Target, the ribosomal subunit interface protein of Pseudomonas: MQVLVNSDNHIDTSSSQASGIREHVQHKLQRFEDHLTRIELHLSDENGHKGGQDKRCQIEARPKGRDPVSVSHQAETLNQAIEGAMDKLGTVLERAVARTRVH

Starting binder, a 124-residue nanobody numbered sequentially along its chain: QVQLVESGGGLVQAGGSLRLSCAASERIDNFFAMGWFRQAPGKEREFVAAIDWSGGSTDYADSVKGRFTISRDNNKNTISLQMNSLKPEDTAVYYCAAKWSNLSSLRGGKADHWGQGTQVTVSS

The predicted pose of the binder on its target:
């Protein structure tokens, strides 16, 4: 399972931080590794309101032999946005795996 | 450049308590894991405790479970280690550590950033 991390020009993600995010995503989604070829994260700062949710994480996942699925989450911090998006993705993938398991 | 600065070390009698604090130059909620390690003279650095970015998950070495409590304060941008019921074998230099990835990686000793350490000495 390949994990890619992309950020827009309003987020300064070091190579070390990007590597850590990839490792974290691989760890959290490890149970789906046999069902996925690629996960791609897109991190952005949405110019949020004061006290608002201005960090966004969009995740595109590529199941083996199927169309990509996409989720997103917006939050106050980058880590909250990433975790929220991964939770949404986990729900989508669990339903997909349940259908596959029956077959 | 990430900097981690420990404080709160010192000399304490056995059975006593100390509270260590670690201040970071960057927002601590940007790390997925932070924690504490210690190194006694002539020994390898060992894991003590870790906490995830949300504060929802913690991990402790068996030797400190029930005596030490790790916590985080996002407003002060610090993590802390409350050390109770201290024993002479707790004597060591204590290091703050941060990792851009998960608790399991940090427990394995693969931190991305280390502090300079603070001395804790427990007298019998």
């Amino acid at each position: 399972m390949q994990v890619l991390v992309n950020s827009d020009n309003h987020i300064d993600t070091s190579s070390s931080q990007a590597s850590g995010i990839r490792e974290h995503v691989q760890h959290k989604l490890q149970r789906f590794e046999d069902h996925l070829t690629r996960i791609e994260l897109h991190l952005s700062d949405e110019n949020g309101h004061k006290g608002g949710q201005d960090k966004r994480c969009q995740i595109e996942a590529r199941p083996k032999g199927r169309d990509p699925v996409s989720v997103s989450h917006q939050a106050e911090t980058l880590n909250q946005a990433i975790e929220g998006a991964m939770d949404k993705l986990g729900t989508v993938l669990e339903r997909a795996v349940a259908r596959t398991r029956v077959h | 450049q990430v900097q981690l600065v420990e404080s709160g070390g010192g000399l304490v009698q056995a059975g006593g308590s100390l509270r260590l604090s670690c201040a970071a130059s960057e927002r601590i909620d940007n790390f997925f894991a932070m924690g504490w390690f210690r190194q006694a003279p002539g020994k390898e650095r060992e894991f003590v405790a870790a906490i995830d970015w949300s504060g929802g998950s913690t991990d402790y070495a068996d030797s400190v479970k029930g005596r030490f409590t790790i916590s985080r304060d996002n407003n002060k941008n610090t993590i802390s280690l409350q050390m109770n019921s201290l024993k002479p074998e707790d004597t060591a230099v204590y290091y703050c550590a941060a990792k851009w990835s998960n608790l399991s990686s940090l427990r394995g000793g693969k931190a991305d950033h280390w502090g300079q350490g603070t001395q804790v000495t427990v007298s019998s």

The site is a largely helical surface of the target. One stretch contributes S16, Q17, G20, I21, E23, H24, H27 and K28; another contributes N79, Q80, I82, E83 and D87, with T77 in an adjoining loop. All structures and binding outcomes here are computed, and none has been measured. Each mutant is compared with the template, the best design so far. The first template is the starting nanobody, which has no reliable docking pose.

## Mutant 1: S101K

For S101K, predicted binding is down. The mutation replaces a small CDR3 hydroxyl with a long, positive side chain. Neither version docks reliably, so contacts cannot explain the loss, and the template stays.

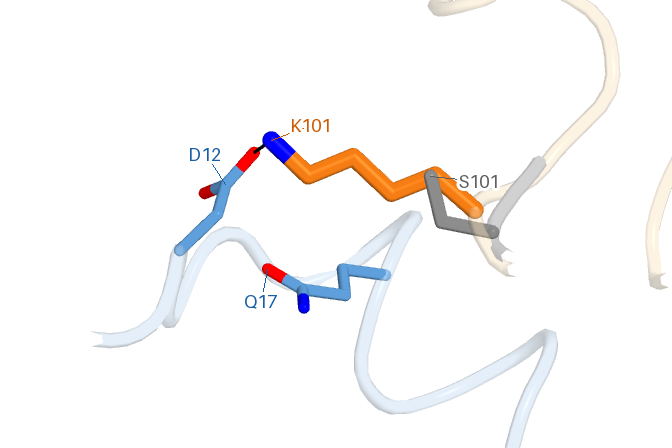
S101K near target D12 and Q17, with the old binder overlaid on the new pose (old side chain gray, new orange, target residues blue). Only one of the repeated predictions is pictured each time, with dashes for its possible hydrogen bonds; a bond that most other predictions lack is treated as absent in the text.

## Mutant 2: D29E and D112Y

Together, D29E and D112Y are predicted to destabilize binding. The first lengthens an acid in CDR1, and the second exchanges a CDR3 acid for an aromatic ring. The pose remains uncertain, neither mutation can be singled out, and both are dropped.

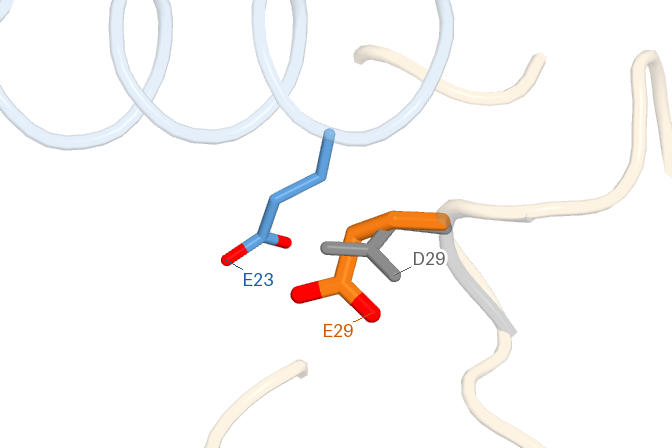
D29E near target E23, with the old binder overlaid on the new pose.

## Mutant 3: N102L and D112V

The computed outcome of N102L with D112V is a loss. Both put hydrophobic side chains in place of polar ones in CDR3, but no trustworthy pose emerges to show what either does. The template is unchanged.

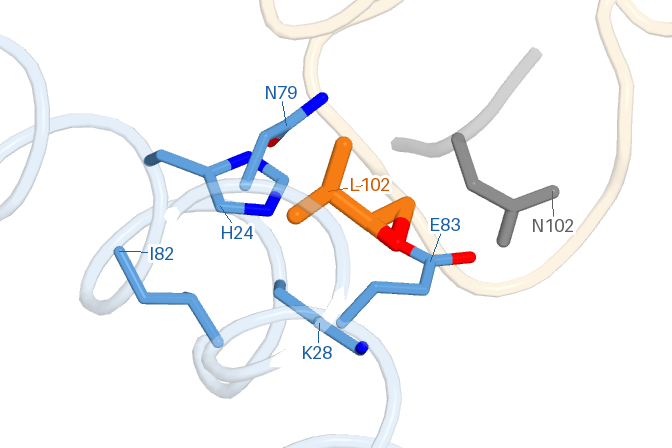
N102L near target H24, K28, N79, I82 and E83, with the old binder overlaid on the new pose.

## Mutant 4: N102H and K110R

With N102H and K110R, the predicted outlook for binding is positive. A defined pose appears, in which binder H102 lies against target E23, H24 and H27 and hydrogen-bonds to H24 through its backbone. R110, also in CDR3, forms a salt bridge with E23. A flat, polar ring plausibly suits this histidine-rich patch, although the credit cannot be divided. Both mutations enter the template.

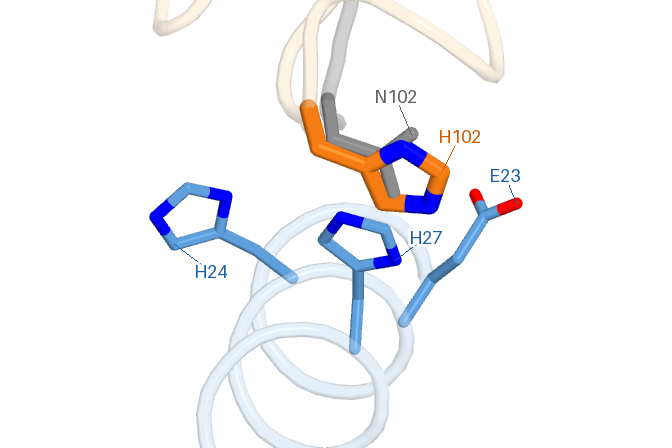
N102H with target E23, H24 and H27.

## Mutant 5: D29Y

For D29Y, predicted binding is sharply down. Binder D29 hydrogen-bonds to target N79 through its backbone, whereas the tyrosine mutant has no dependable pose. Tyrosine has the same backbone groups, so its bulky ring may be what disturbs CDR1. Aspartate is retained.

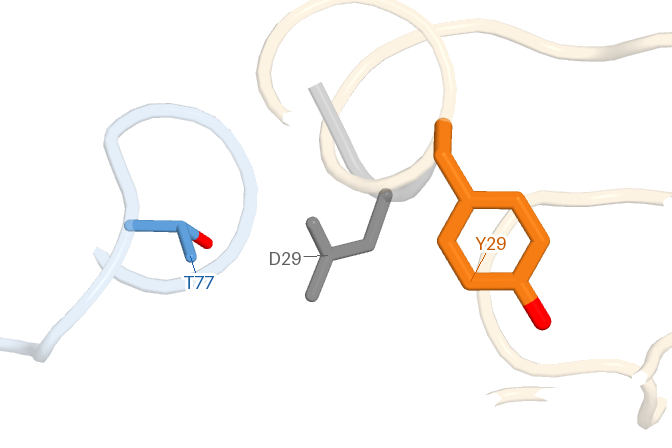
D29Y near target T77, with the mutant overlaid on the template's pose.

## Mutant 6: S101N

The modelled verdict on S101N is strongly destabilizing. Binder S101 nestles against target G20 and E23, hydrogen-bonding to E23 and to the backbone of G20 and H24. With asparagine, the pose becomes uncertain. Glycine lets a partner come very close to the helix, and the space probably fits a hydroxyl but not a larger amide. Serine stays.

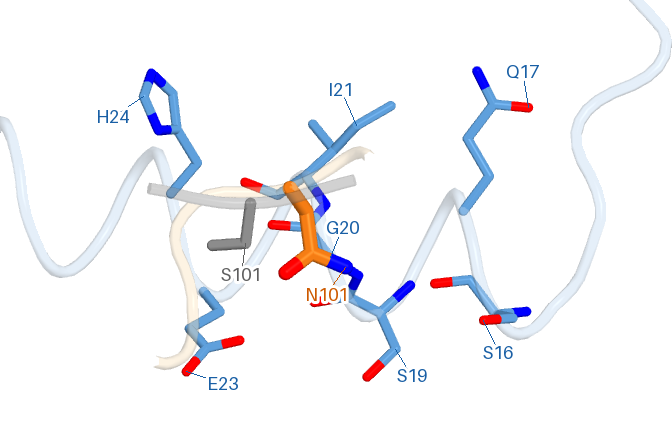
S101N near target G20, E23, H24 and their neighbours, with the mutant overlaid on the template's pose.

## Mutant 7: S54V and G55R

The predicted outcome of S54V with G55R is a large improvement. Neither original CDR2 residue holds a steady contact. Now V54 rests on target N79, Q80 and E83, while R55 forms salt bridges with E83 and D87, apparently outweighing its closeness to the target's positive K28.

Elsewhere, binder W53 leaves E83, D29 settles against T77, and K99 gains a salt bridge with E23. The pair is carried forward, with the share of each unknown.

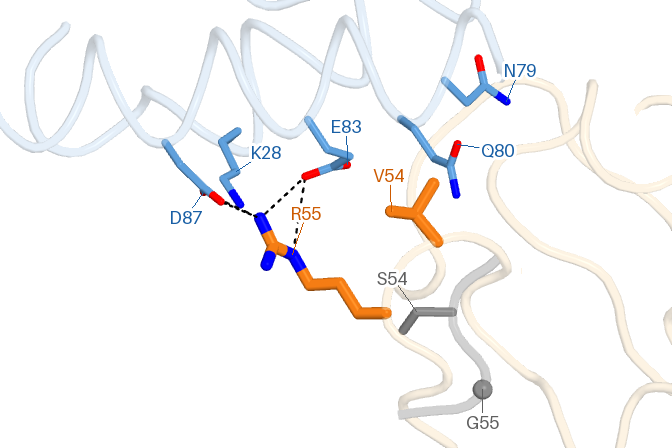
S54V and G55R with target K28, N79, Q80, E83 and D87.

## Mutant 8: K99R

The computed binding outlook for K99R is favorable. Both side chains at this CDR3 position form a salt bridge with target E23, and binder H102 loses its backbone bond to H24. The contacts thus show no obvious gain, though arginine's broad guanidinium group may pair better with the carboxylate. R99 joins the template.

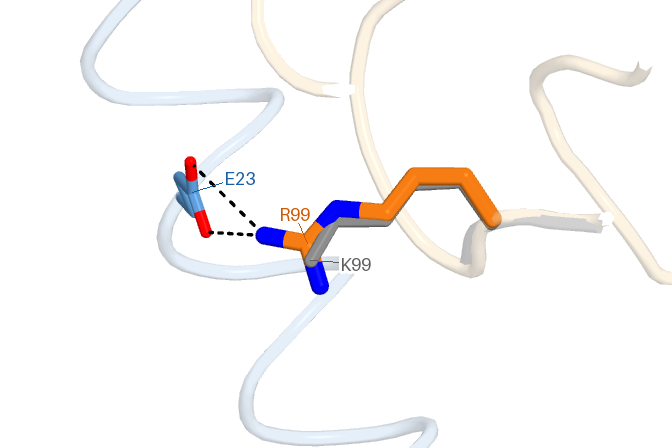
K99R with target E23.

## Mutant 9: F31M

For F31M, predicted binding falls steeply. This CDR1 position keeps its backbone hydrogen bond to target N79, while binder S101 no longer packs against E23. That change hardly explains so large a loss; the aromatic ring may help hold the loops in shape. Phenylalanine is kept.

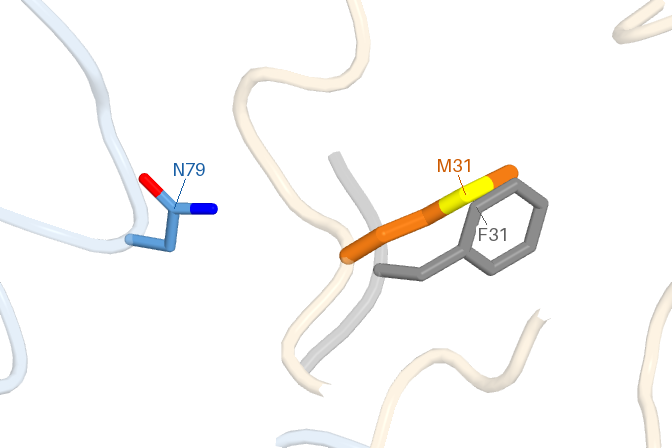
F31M with target N79.

## Mutant 10: D29K

The prediction for D29K is roughly neutral. Lysine preserves the backbone bond to target N79 and lies against T77. Binder N30 gains a hydrogen bond to the backbone of target L78, and H102 recovers its bond to H24, without net benefit. Charge seems to matter little at position 29, and the template keeps aspartate.

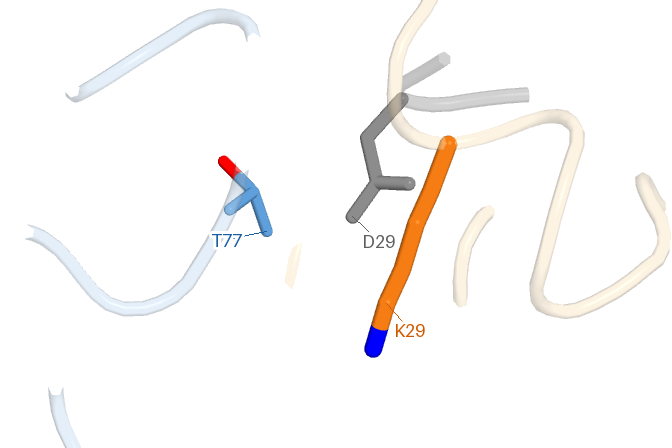
D29K with target T77.

## Mutant 11: S104G and R110Y

The modelled result of S104G with R110Y is a loss of engagement. In CDR3, glycine gives up the serine's hydrogen bond to target H27, and tyrosine gives up the arginine's salt bridge with E23. Neither makes a lasting contact in return. Binder N30 also loses its backbone bond to N79, although H102 regains its bond to H24. Either mutation could be responsible, and neither is kept.

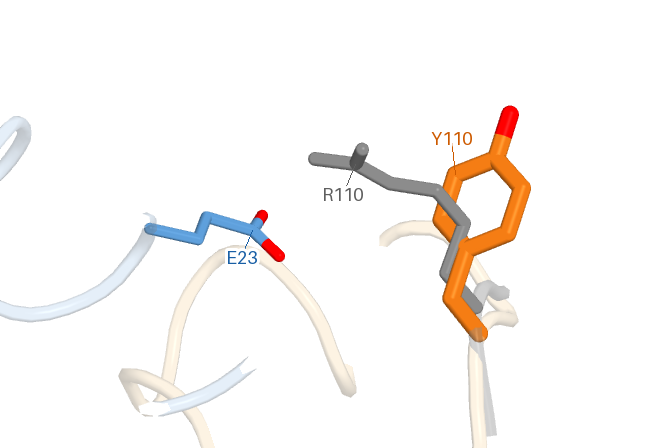
R110Y with target E23.

## Mutant 12: H102S

For H102S, the predicted outlook is strongly negative. The histidine packs against target E23, H24 and H27, and with serine alone substituted the binder no longer docks convincingly. Serine is presumably too small to cover this patch, so histidine remains.

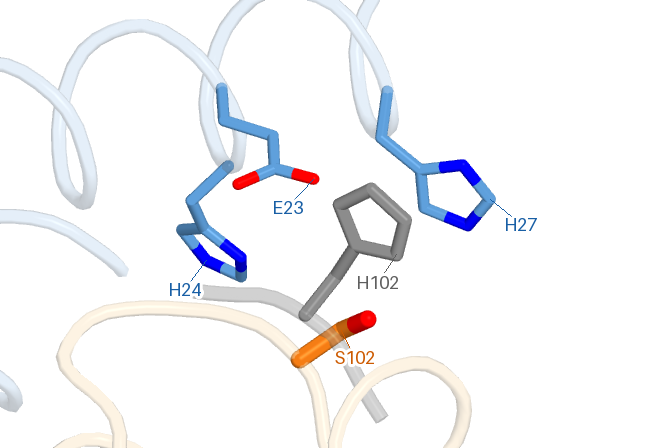
H102S with target E23, H24 and H27.

## Mutant 13: W100Y

For W100Y, predicted binding is up. Both rings at this CDR3 position rest on target S16 and Q17, so the contacts do not explain the gain. A smaller aromatic bearing a hydroxyl may sit more comfortably on these polar residues. Y100 is adopted.

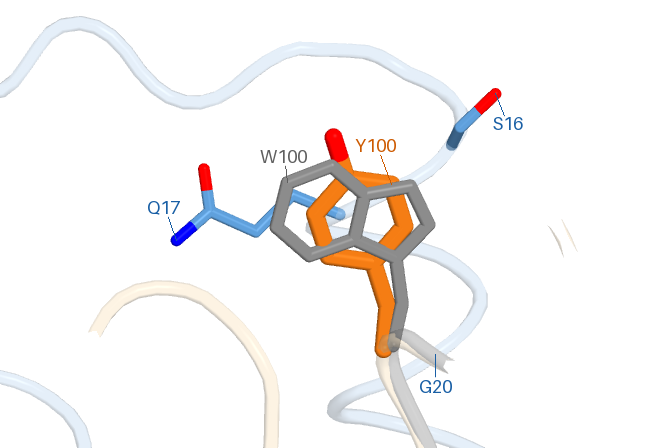
W100Y with target S16, Q17 and G20.

## Mutant 14: W53L

In the model, W53L stabilizes binding. Neither tryptophan nor leucine at this CDR2 position touches the target consistently, but binder H102 regains its backbone bond to H24. The effect is probably indirect, perhaps because less bulk lets neighbouring loops settle. L53 enters the template.

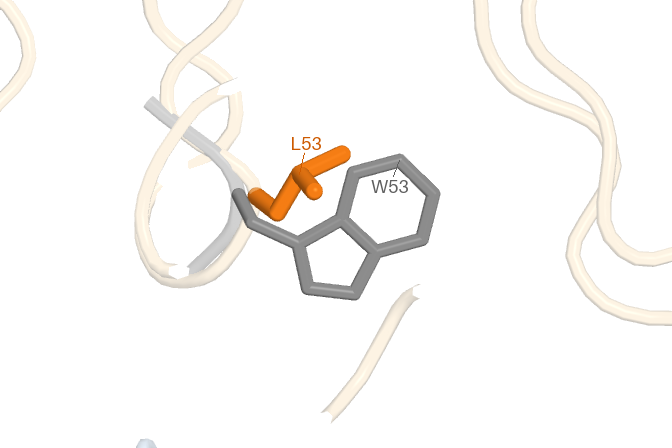
W53L, with no target residue close enough to be drawn.

## Mutant 15: Y100I and H102L

The computed outcome of Y100I with H102L is a large loss. The template's rings cover target S16 and Q17 and the patch of E23, H24 and H27; with both replaced, no reliable pose remains. Branched aliphatic side chains may match these polar surfaces poorly, but their effects cannot be separated. Both are discarded.

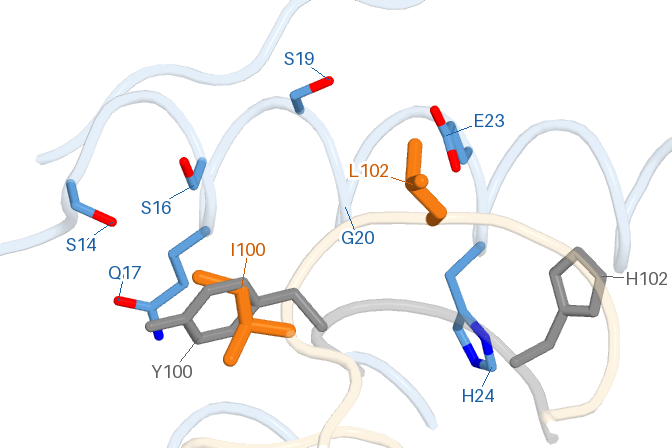
Y100I and H102L near target S16, Q17, G20, E23 and H24, with the mutant overlaid on the template's pose.

## Mutant 16: F32Q and S101K

With F32Q and S101K, predicted binding prospects are much poorer. Binder F32, in CDR1, packs against target H24, N79 and I82, linking the two stretches of the site, while S101 hugs the helix at G20. The mutant has no well-defined pose. Lost hydrophobic packing, crowding by lysine, or both could account for this, and the template stands.

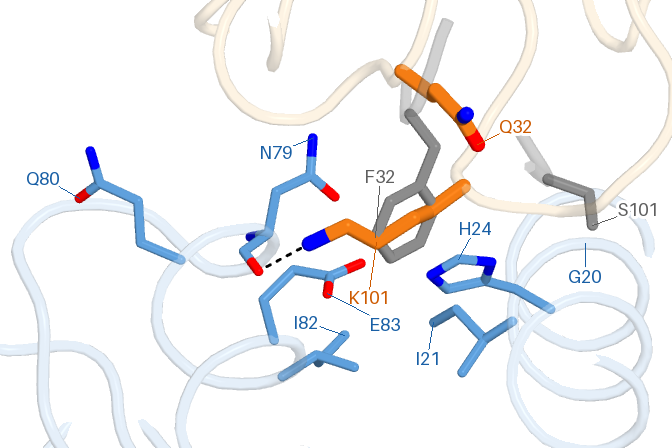
F32Q and S101K with target G20, I21, H24, N79, I82 and E83.

## What the predictions favor

The best design is mutant 14, which carries W53L, S54V, G55R, K99R, W100Y, N102H and K110R. It has a confidently modelled interface and is predicted to bind far better than the starting nanobody.

Its sequence: QVQLVESGGGLVQAGGSLRLSCAASERIDNFFAMGWFRQAPGKEREFVAAIDLVRGSTDYADSVKGRFTISRDNNKNTISLQMNSLKPEDTAVYYCAARYSHLSSLRGGRADHWGQGTQVTVSS

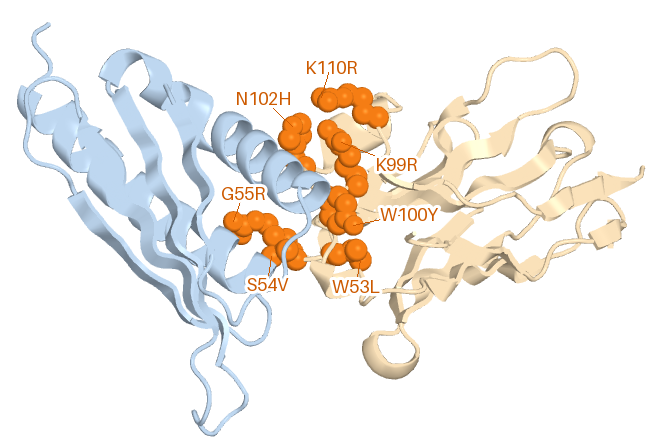
The final complex, with the target pale blue, the binder pale orange and side chains that differ from the start as orange spheres.

The predictions favor arginines facing the target's acids: binder R99 and R110 at E23, and R55 at E83 and D87. Along the first helical stretch, they favor tyrosine at binder position 100 over S16 and Q17, a small serine at 101 against G20, and histidine at 102 against E23, H24 and H27. On the second, the backbone of binder residues 29 to 31 hydrogen-bonds to N79, F32 reaches I82, and a compact valine at 54 covers N79, Q80 and E83. Just outside the interface, leucine is preferred to tryptophan at 53.

The clearest changes to avoid are enlarging S101, shrinking H102, exchanging F31 for methionine and placing tyrosine at 29, where lysine is tolerated. Removing the rings at 32 or 100, or the charge at 110, also looks unfavorable, though that evidence comes only from double mutants.